Biochemist: The target is 7,8-dihydroneopterin aldolase from Bacteroidales.

Target sequence: MKTPFDTSIIINKARFHAYHGVMPQEQTVGNDYEVSIQIGYDFTHAMQTDDLSHTISYADVYQTISQEMQTPSKLIEHLAGRICKKLFDTYPNITKIDLNIIKKNPPMGADCEGAGVRVIMTNEQKTML

Starting binder: MSEAYEALLDYFRLQKETSRNKAHFERRIAYFIKNPREHFSKRFGVSKEEFDAIVDKALKEVQ

In silico complex, binder last:
Amino acid sequence: MKTPFDTSIIINKARFHAYHGVMPQEQTVGNDYEVSIQIGYDFTHAMQTDDLSHTISYADVYQTISQEMQTPSKLIEHLAGRICKKLFDTYPNITKIDLNIIKKNPPMGADCEGAGVRVIMTNEQKTML
Amino acid sequence: MSEAYEALLDYFRLQKETSRNKAHFERRIAYFIKNPREHFSKRFGVSKEEFDAIVDKALKEVQ
């Protein structure tokens, strides 16, 4: 069901240094990551009231992501699943998550600035985690 | 120092082995020196001067 407005909470290219990956060198030295997220959440009430209790704090979303980044996963696919599950569990009224995780300067045979994963998941789909 | 140097050398070897050519490897090293240095120094307890020295040593070893 759509709200009268299409509203989202956004963090764009949050930077982390973390120890995810299957390679031992990644687990000891780490890599830089960029995490972008768009979170579907109906904050139309806050648009009218200017009341913090009627929205989700961007800072709290960031802290949630930051905590998950501190625990290594071998696969960034698994990391993406962990982040989505944590956010849906913490904020039950989120309708959708569009999450993008990029490992910067990855140790792979391609000459690219980064490589990673993207997941788009609705609240109804969270049971598949 | 020895633990930090070995970790860095192992990391540079991985970066070299997975680079398409010398120019690609050099860009990866330039990025590493600028961006993750503070995290490496904190994790292994090395000063900036120690980090710079082991970087130079490791680069000579992998080339």

Structural biologist: Every structure and binding outcome here is a computational prediction, not a measurement.

Biochemist: How does the T18L+R27D+F40M mutant stack up against its parent, the starting binder?

Structural biologist: Far behind in predicted binding. Leu18 and Met40 keep their predecessors' partners, but the salt bridge from position 27 to the target's Asp111 disappears. Putting an acid near another acid is a plausible cause.

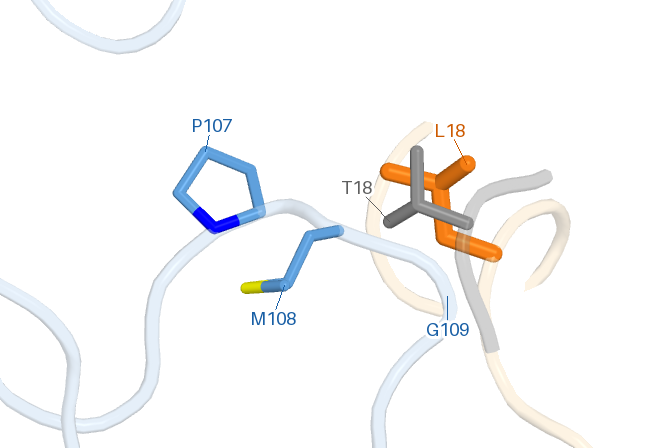
T18L beside the target's Pro107, Met108 and Gly109, with the old side chain gray, the new one orange and target residues blue. Each close-up shows one of several predicted models, with close polar atoms joined by dashes; the text goes by what most predictions agree on, which may be fewer bonds.

Biochemist: Would T18M+H39Q+R43L be expected to bind any differently?

Structural biologist: Yes, more weakly, the prediction says. Met18 and Gln39 retain the old contacts. Leu43 still meets the target's Tyr19, but its hydrocarbon side chain cannot replace arginine's hydrogen bonds to the backbone of Gln27 and Thr28.

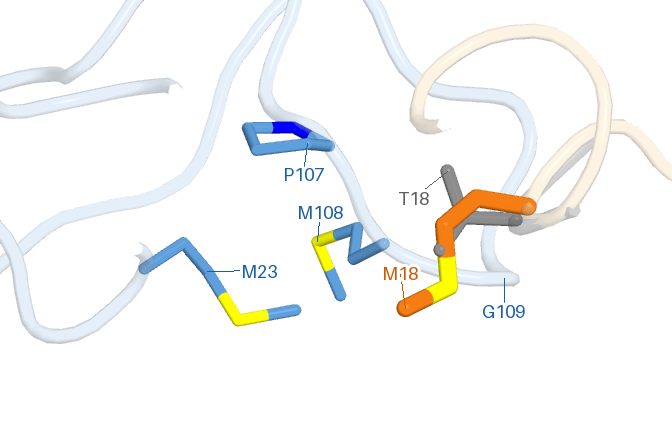
T18M with the target's Met23, Pro107, Met108 and Gly109.

Biochemist: Is predicted binding preserved, improved or reduced with Y11V+L14I+R43F?

Structural biologist: Greatly reduced in the model, with no reliable placement of the binder. In the parent's first helix, Tyr11 rests on the target's Val29, and Leu14 against Met23, Gln25 and Pro107. Beta-branched replacements may fit poorly, though Arg43 is also gone.

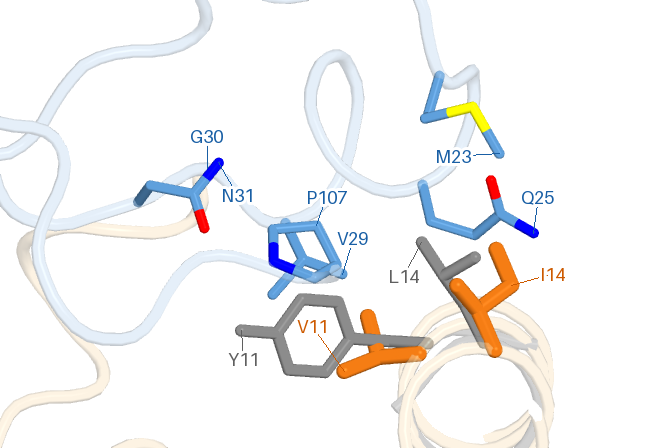
Y11V+L14I overlaid on the parent's pose, near the target's Met23, Gln25, Val29 and Pro107.

Biochemist: Would you expect D10R+L14E to bind less well than the parent?

Structural biologist: Yes, it is predicted to bind much more weakly, and the pose is uncertain. Asp10 only grazes the target's Gln25 in the parent, so I suspect Glu14, which brings charge to leucine's largely nonpolar site.

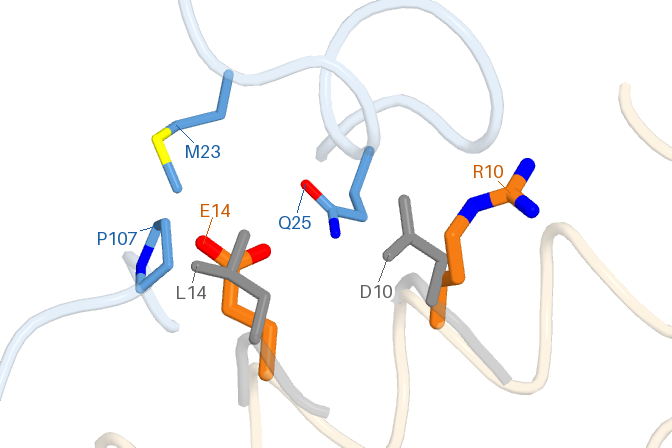
D10R+L14E with the target's Met23, Gln25 and Pro107.

Biochemist: Where does R27Y+F32L stand?

Structural biologist: Behind the parent, as modelled. Tyr27 gives up the salt bridge to the target's Asp111, and the smaller Leu32 scarcely reaches Val29, which phenylalanine covers. New contacts from the first helix apparently fail to compensate.

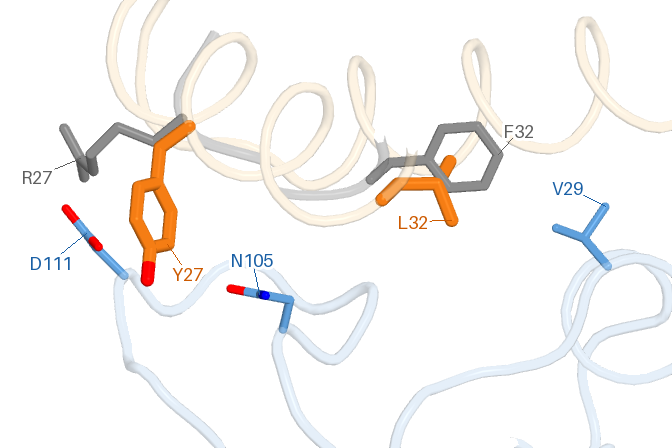
R27Y+F32L with the target's Val29, Asn105 and Asp111.

Biochemist: Would R28Y+R43E change the modelled binding?

Structural biologist: Yes, it is predicted to be far weaker, without a dependable pose. Both parent arginines hydrogen-bond to target backbone, Arg28 at Pro106 and Met108. Glutamate cannot donate such bonds and tyrosine is shaped differently, so either substitution could be responsible.

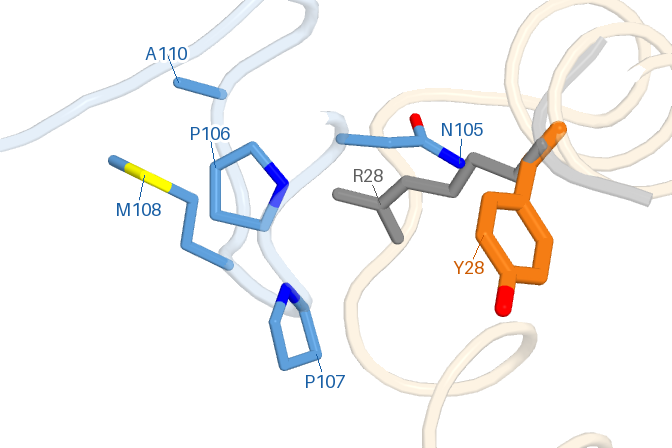
R28Y overlaid on the parent's pose, beside the target's Asn105 to Met108 and Ala110.

Biochemist: What becomes of binding with E17K+R20V?

Structural biologist: Predicted binding improves, making this mutant the parent. In the binder's loop, Arg20 lies against the target's Asp111, whereas Val20 meets Ala110, a reasonable nonpolar match. The binder's Asp10 also gains a hydrogen bond to the target's Gln25. Position 17 has no lasting contact either way, but its charge reversal could contribute.

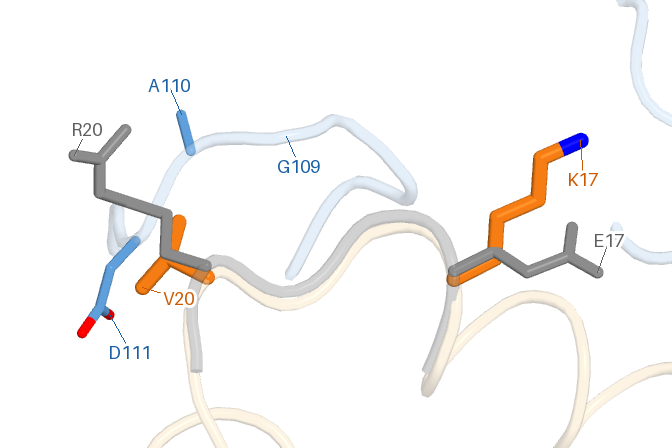
E17K+R20V with the target's Gly109, Ala110 and Asp111.

Biochemist: Is Q15M+F40W+R43L predicted to bind less well than the parent?

Structural biologist: Yes, that is the prediction. Met15 gains contact with the target's Pro107, but bulky Trp40 trades Val29 for His17, and the binder's Phe32 loses Val29 too. Leu43 again forfeits the backbone hydrogen bonds.

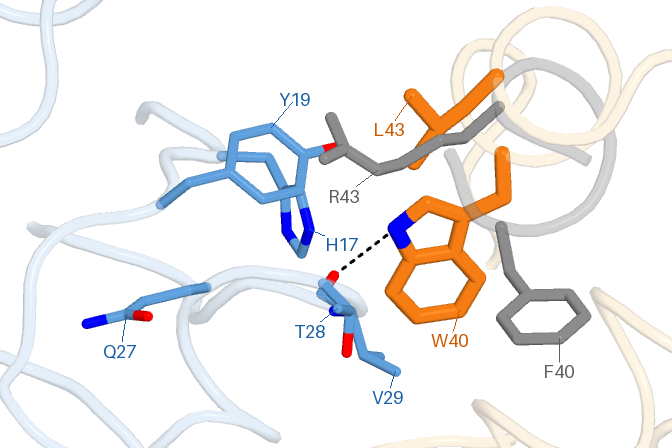
F40W+R43L with the target's His17, Tyr19 and Gln27 to Val29.

Biochemist: How does N35H+R43V compare?

Structural biologist: Its computed binding falls far behind. Position 35 only brushes the target's Asp32 before and after. Short Val43 hardly reaches the target's Tyr19 and loses the backbone bonds, making it the likelier cause.

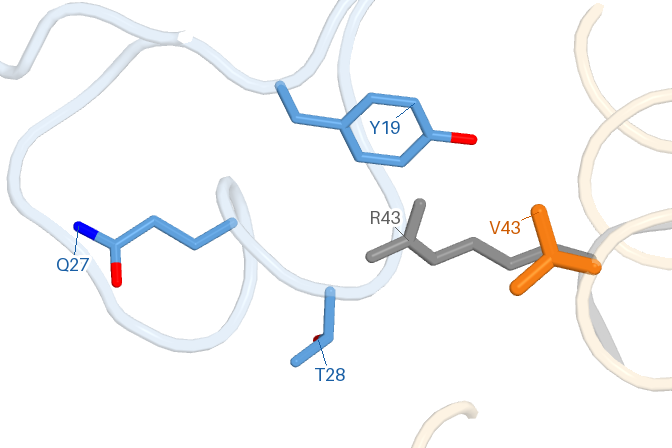
R43V with the target's Tyr19, Gln27 and Thr28.

Biochemist: Would Y11M+T18S+R43S be expected to bind differently from the parent?

Structural biologist: Yes, more weakly in the model. Met11 keeps the target's Val29 and adds Gln25, while Ser18 stays against Pro107 and Met108. Ser43 is polar, but seems too short to make arginine's hydrogen bonds.

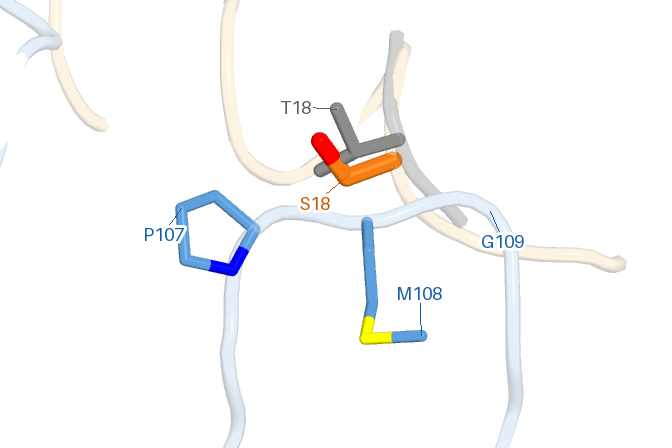
T18S with the target's Pro107, Met108 and Gly109.

Biochemist: Does K16R+R28K+D56E preserve, improve or reduce computed binding?

Structural biologist: It improves predicted binding and becomes the parent. Lys28 gives up arginine's backbone bonds and settles against the target's Asn105. Meanwhile the binder's Gln15 hydrogen-bonds to Asn105's backbone, and its Thr18 forms a backbone-to-backbone bond with the target's Gly109. Lysine may let the first helix sit better, although Arg16 and Glu56, which lack steady target contacts, could also matter.

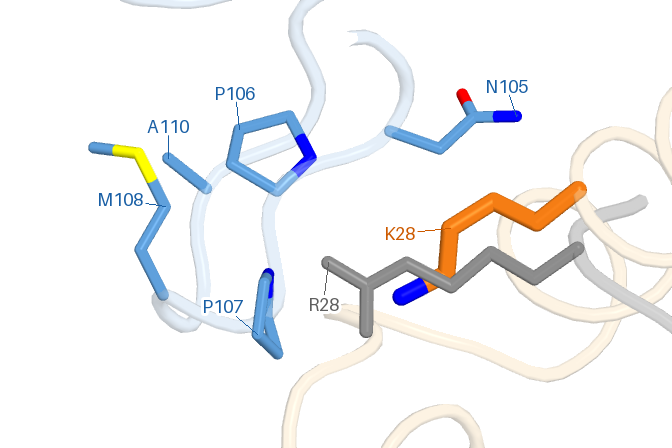
R28K with the target's Asn105 to Met108 and Ala110.

Biochemist: Would V20S+H24A+Y31L be expected to bind less well?

Structural biologist: Yes, its predicted binding is far weaker. Ser20 lets go of the target's Ala110 and Asp111, Ala24 nearly loses Asp111, and Leu31 exchanges Asp32 and Lys104 for Asn105. The bond to Gly109 goes too. Smaller side chains probably leave this stretch poorly supported.

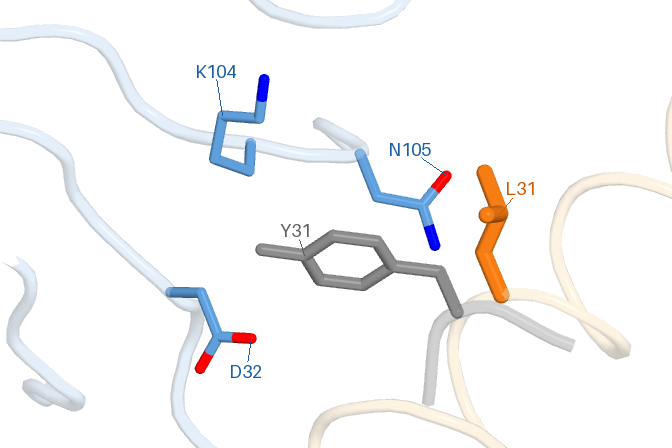
Y31L with the target's Asp32, Lys104 and Asn105.

Biochemist: How does K28S+R43F measure up?

Structural biologist: Far behind, by prediction. Ser28 makes hydrogen bonds to the target's Asn105, but Phe43 has no stable contact, even with Tyr19. Bulk alone seems a poor replacement for Arg43.

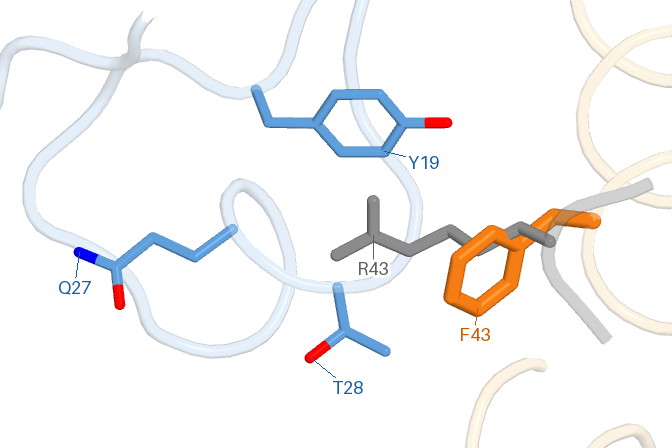
R43F with the target's Tyr19, Gln27 and Thr28.

Biochemist: Would P36S+R37Q+S41P make a difference?

Structural biologist: Yes, it is predicted to bind more strongly and becomes the parent. The contacts don't explain why: Gln37 drops arginine's salt bridge to the target's Asp32, and none of the new residues steadily touches the target. Moving proline from the loop into the third helix might adjust that helix's position.

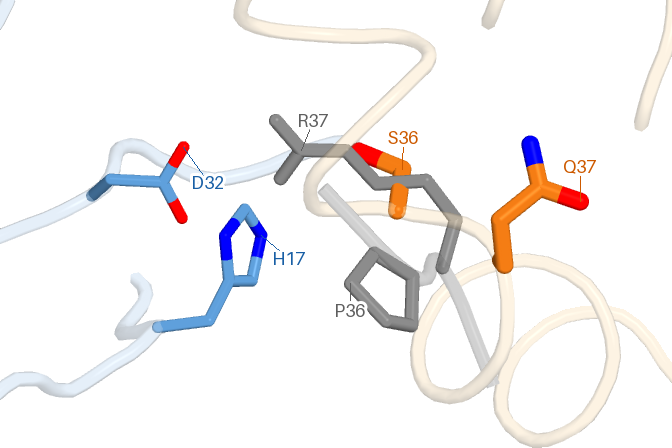
P36S+R37Q with the target's His17 and Asp32.

Biochemist: Does predicted binding hold, rise or fall with F32R+F44H?

Structural biologist: It falls sharply in the model. Arg32 gains a salt bridge to the target's Asp32 and a hydrogen bond to Gly30's backbone, while His44 bonds to Thr28's backbone. But phenylalanine's contact with Val29 vanishes, as does the binder's His39 bond to the target's His17. The new polar contacts probably cannot repay the lost hydrophobic packing.

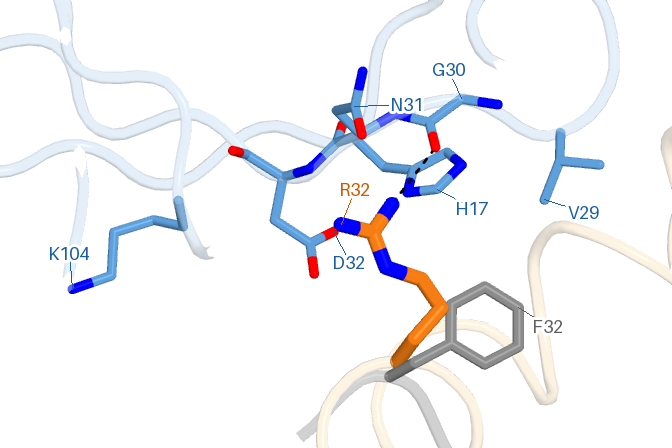
F32R with the target's His17, Val29 to Asp32, and Lys104.

Biochemist: Would you expect A7Y+H24N to bind less well?

Structural biologist: Yes, much less well, according to the prediction. Ala7 skims the target's Val29, whereas Tyr7 reaches Thr28. Asn24 keeps histidine's contact with the target's Asp111 and adds a hydrogen bond. These gains leave the decline unexplained, though tyrosine may crowd the site.

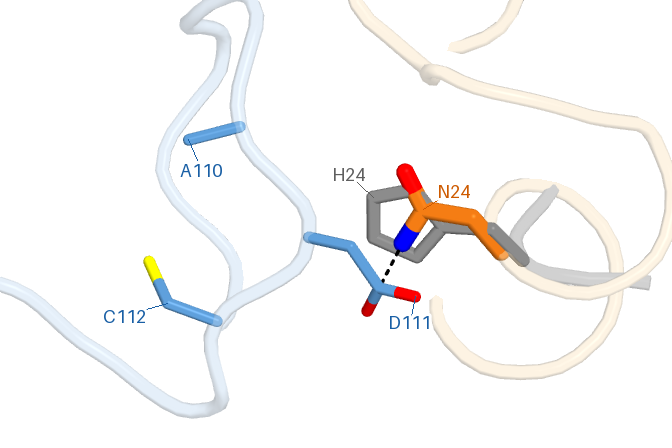
H24N with the target's Ala110, Asp111 and Cys112.

Biochemist: Which design is best overall?

Structural biologist: The one carrying K16R+E17K+R20V+R28K+P36S+R37Q+S41P+D56E. Its interface is confidently modelled, and its predicted binding is far better than the starting binder's.

Final sequence: MSEAYEALLDYFRLQRKTSVNKAHFERKIAYFIKNSQEHFPKRFGVSKEEFDAIVEKALKEVQ

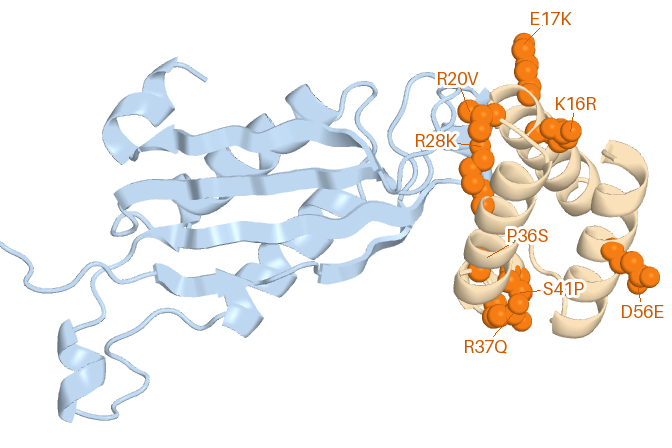
The final complex, with the target pale blue, the binder pale orange and side chains that differ from the start as orange spheres.

Biochemist: What does this target want from a binder?

Structural biologist: The predictions favor hydrophobic cover: the binder's Tyr11, Phe32 and Phe40 around the target's Val29, and Leu14 against Met23, Gln25 and Pro107. They also favor a long hydrogen-bond donor, Arg43, reaching the target's backbone at Gln27 and Thr28. Every mutant replacing it does worse.

Along the target's Asn105 to Asp111 loop, they favor Gln15 and Thr18 bonding to backbone, compact Val20, His24 and positive Arg27 beside Asp111, and Lys28 against Asn105. The binder's Tyr31 ring engages the target's Asp32 and Lys104, and its His39 ring meets the target's His17.

They disfavor charge at binder positions 14 and 32, an acid at 27, and shrinking 20, 24 and 31 together. Extra hydrogen bonds alone do not guarantee better predicted binding. Because the substitutions come in groups, each individual preference remains an inference.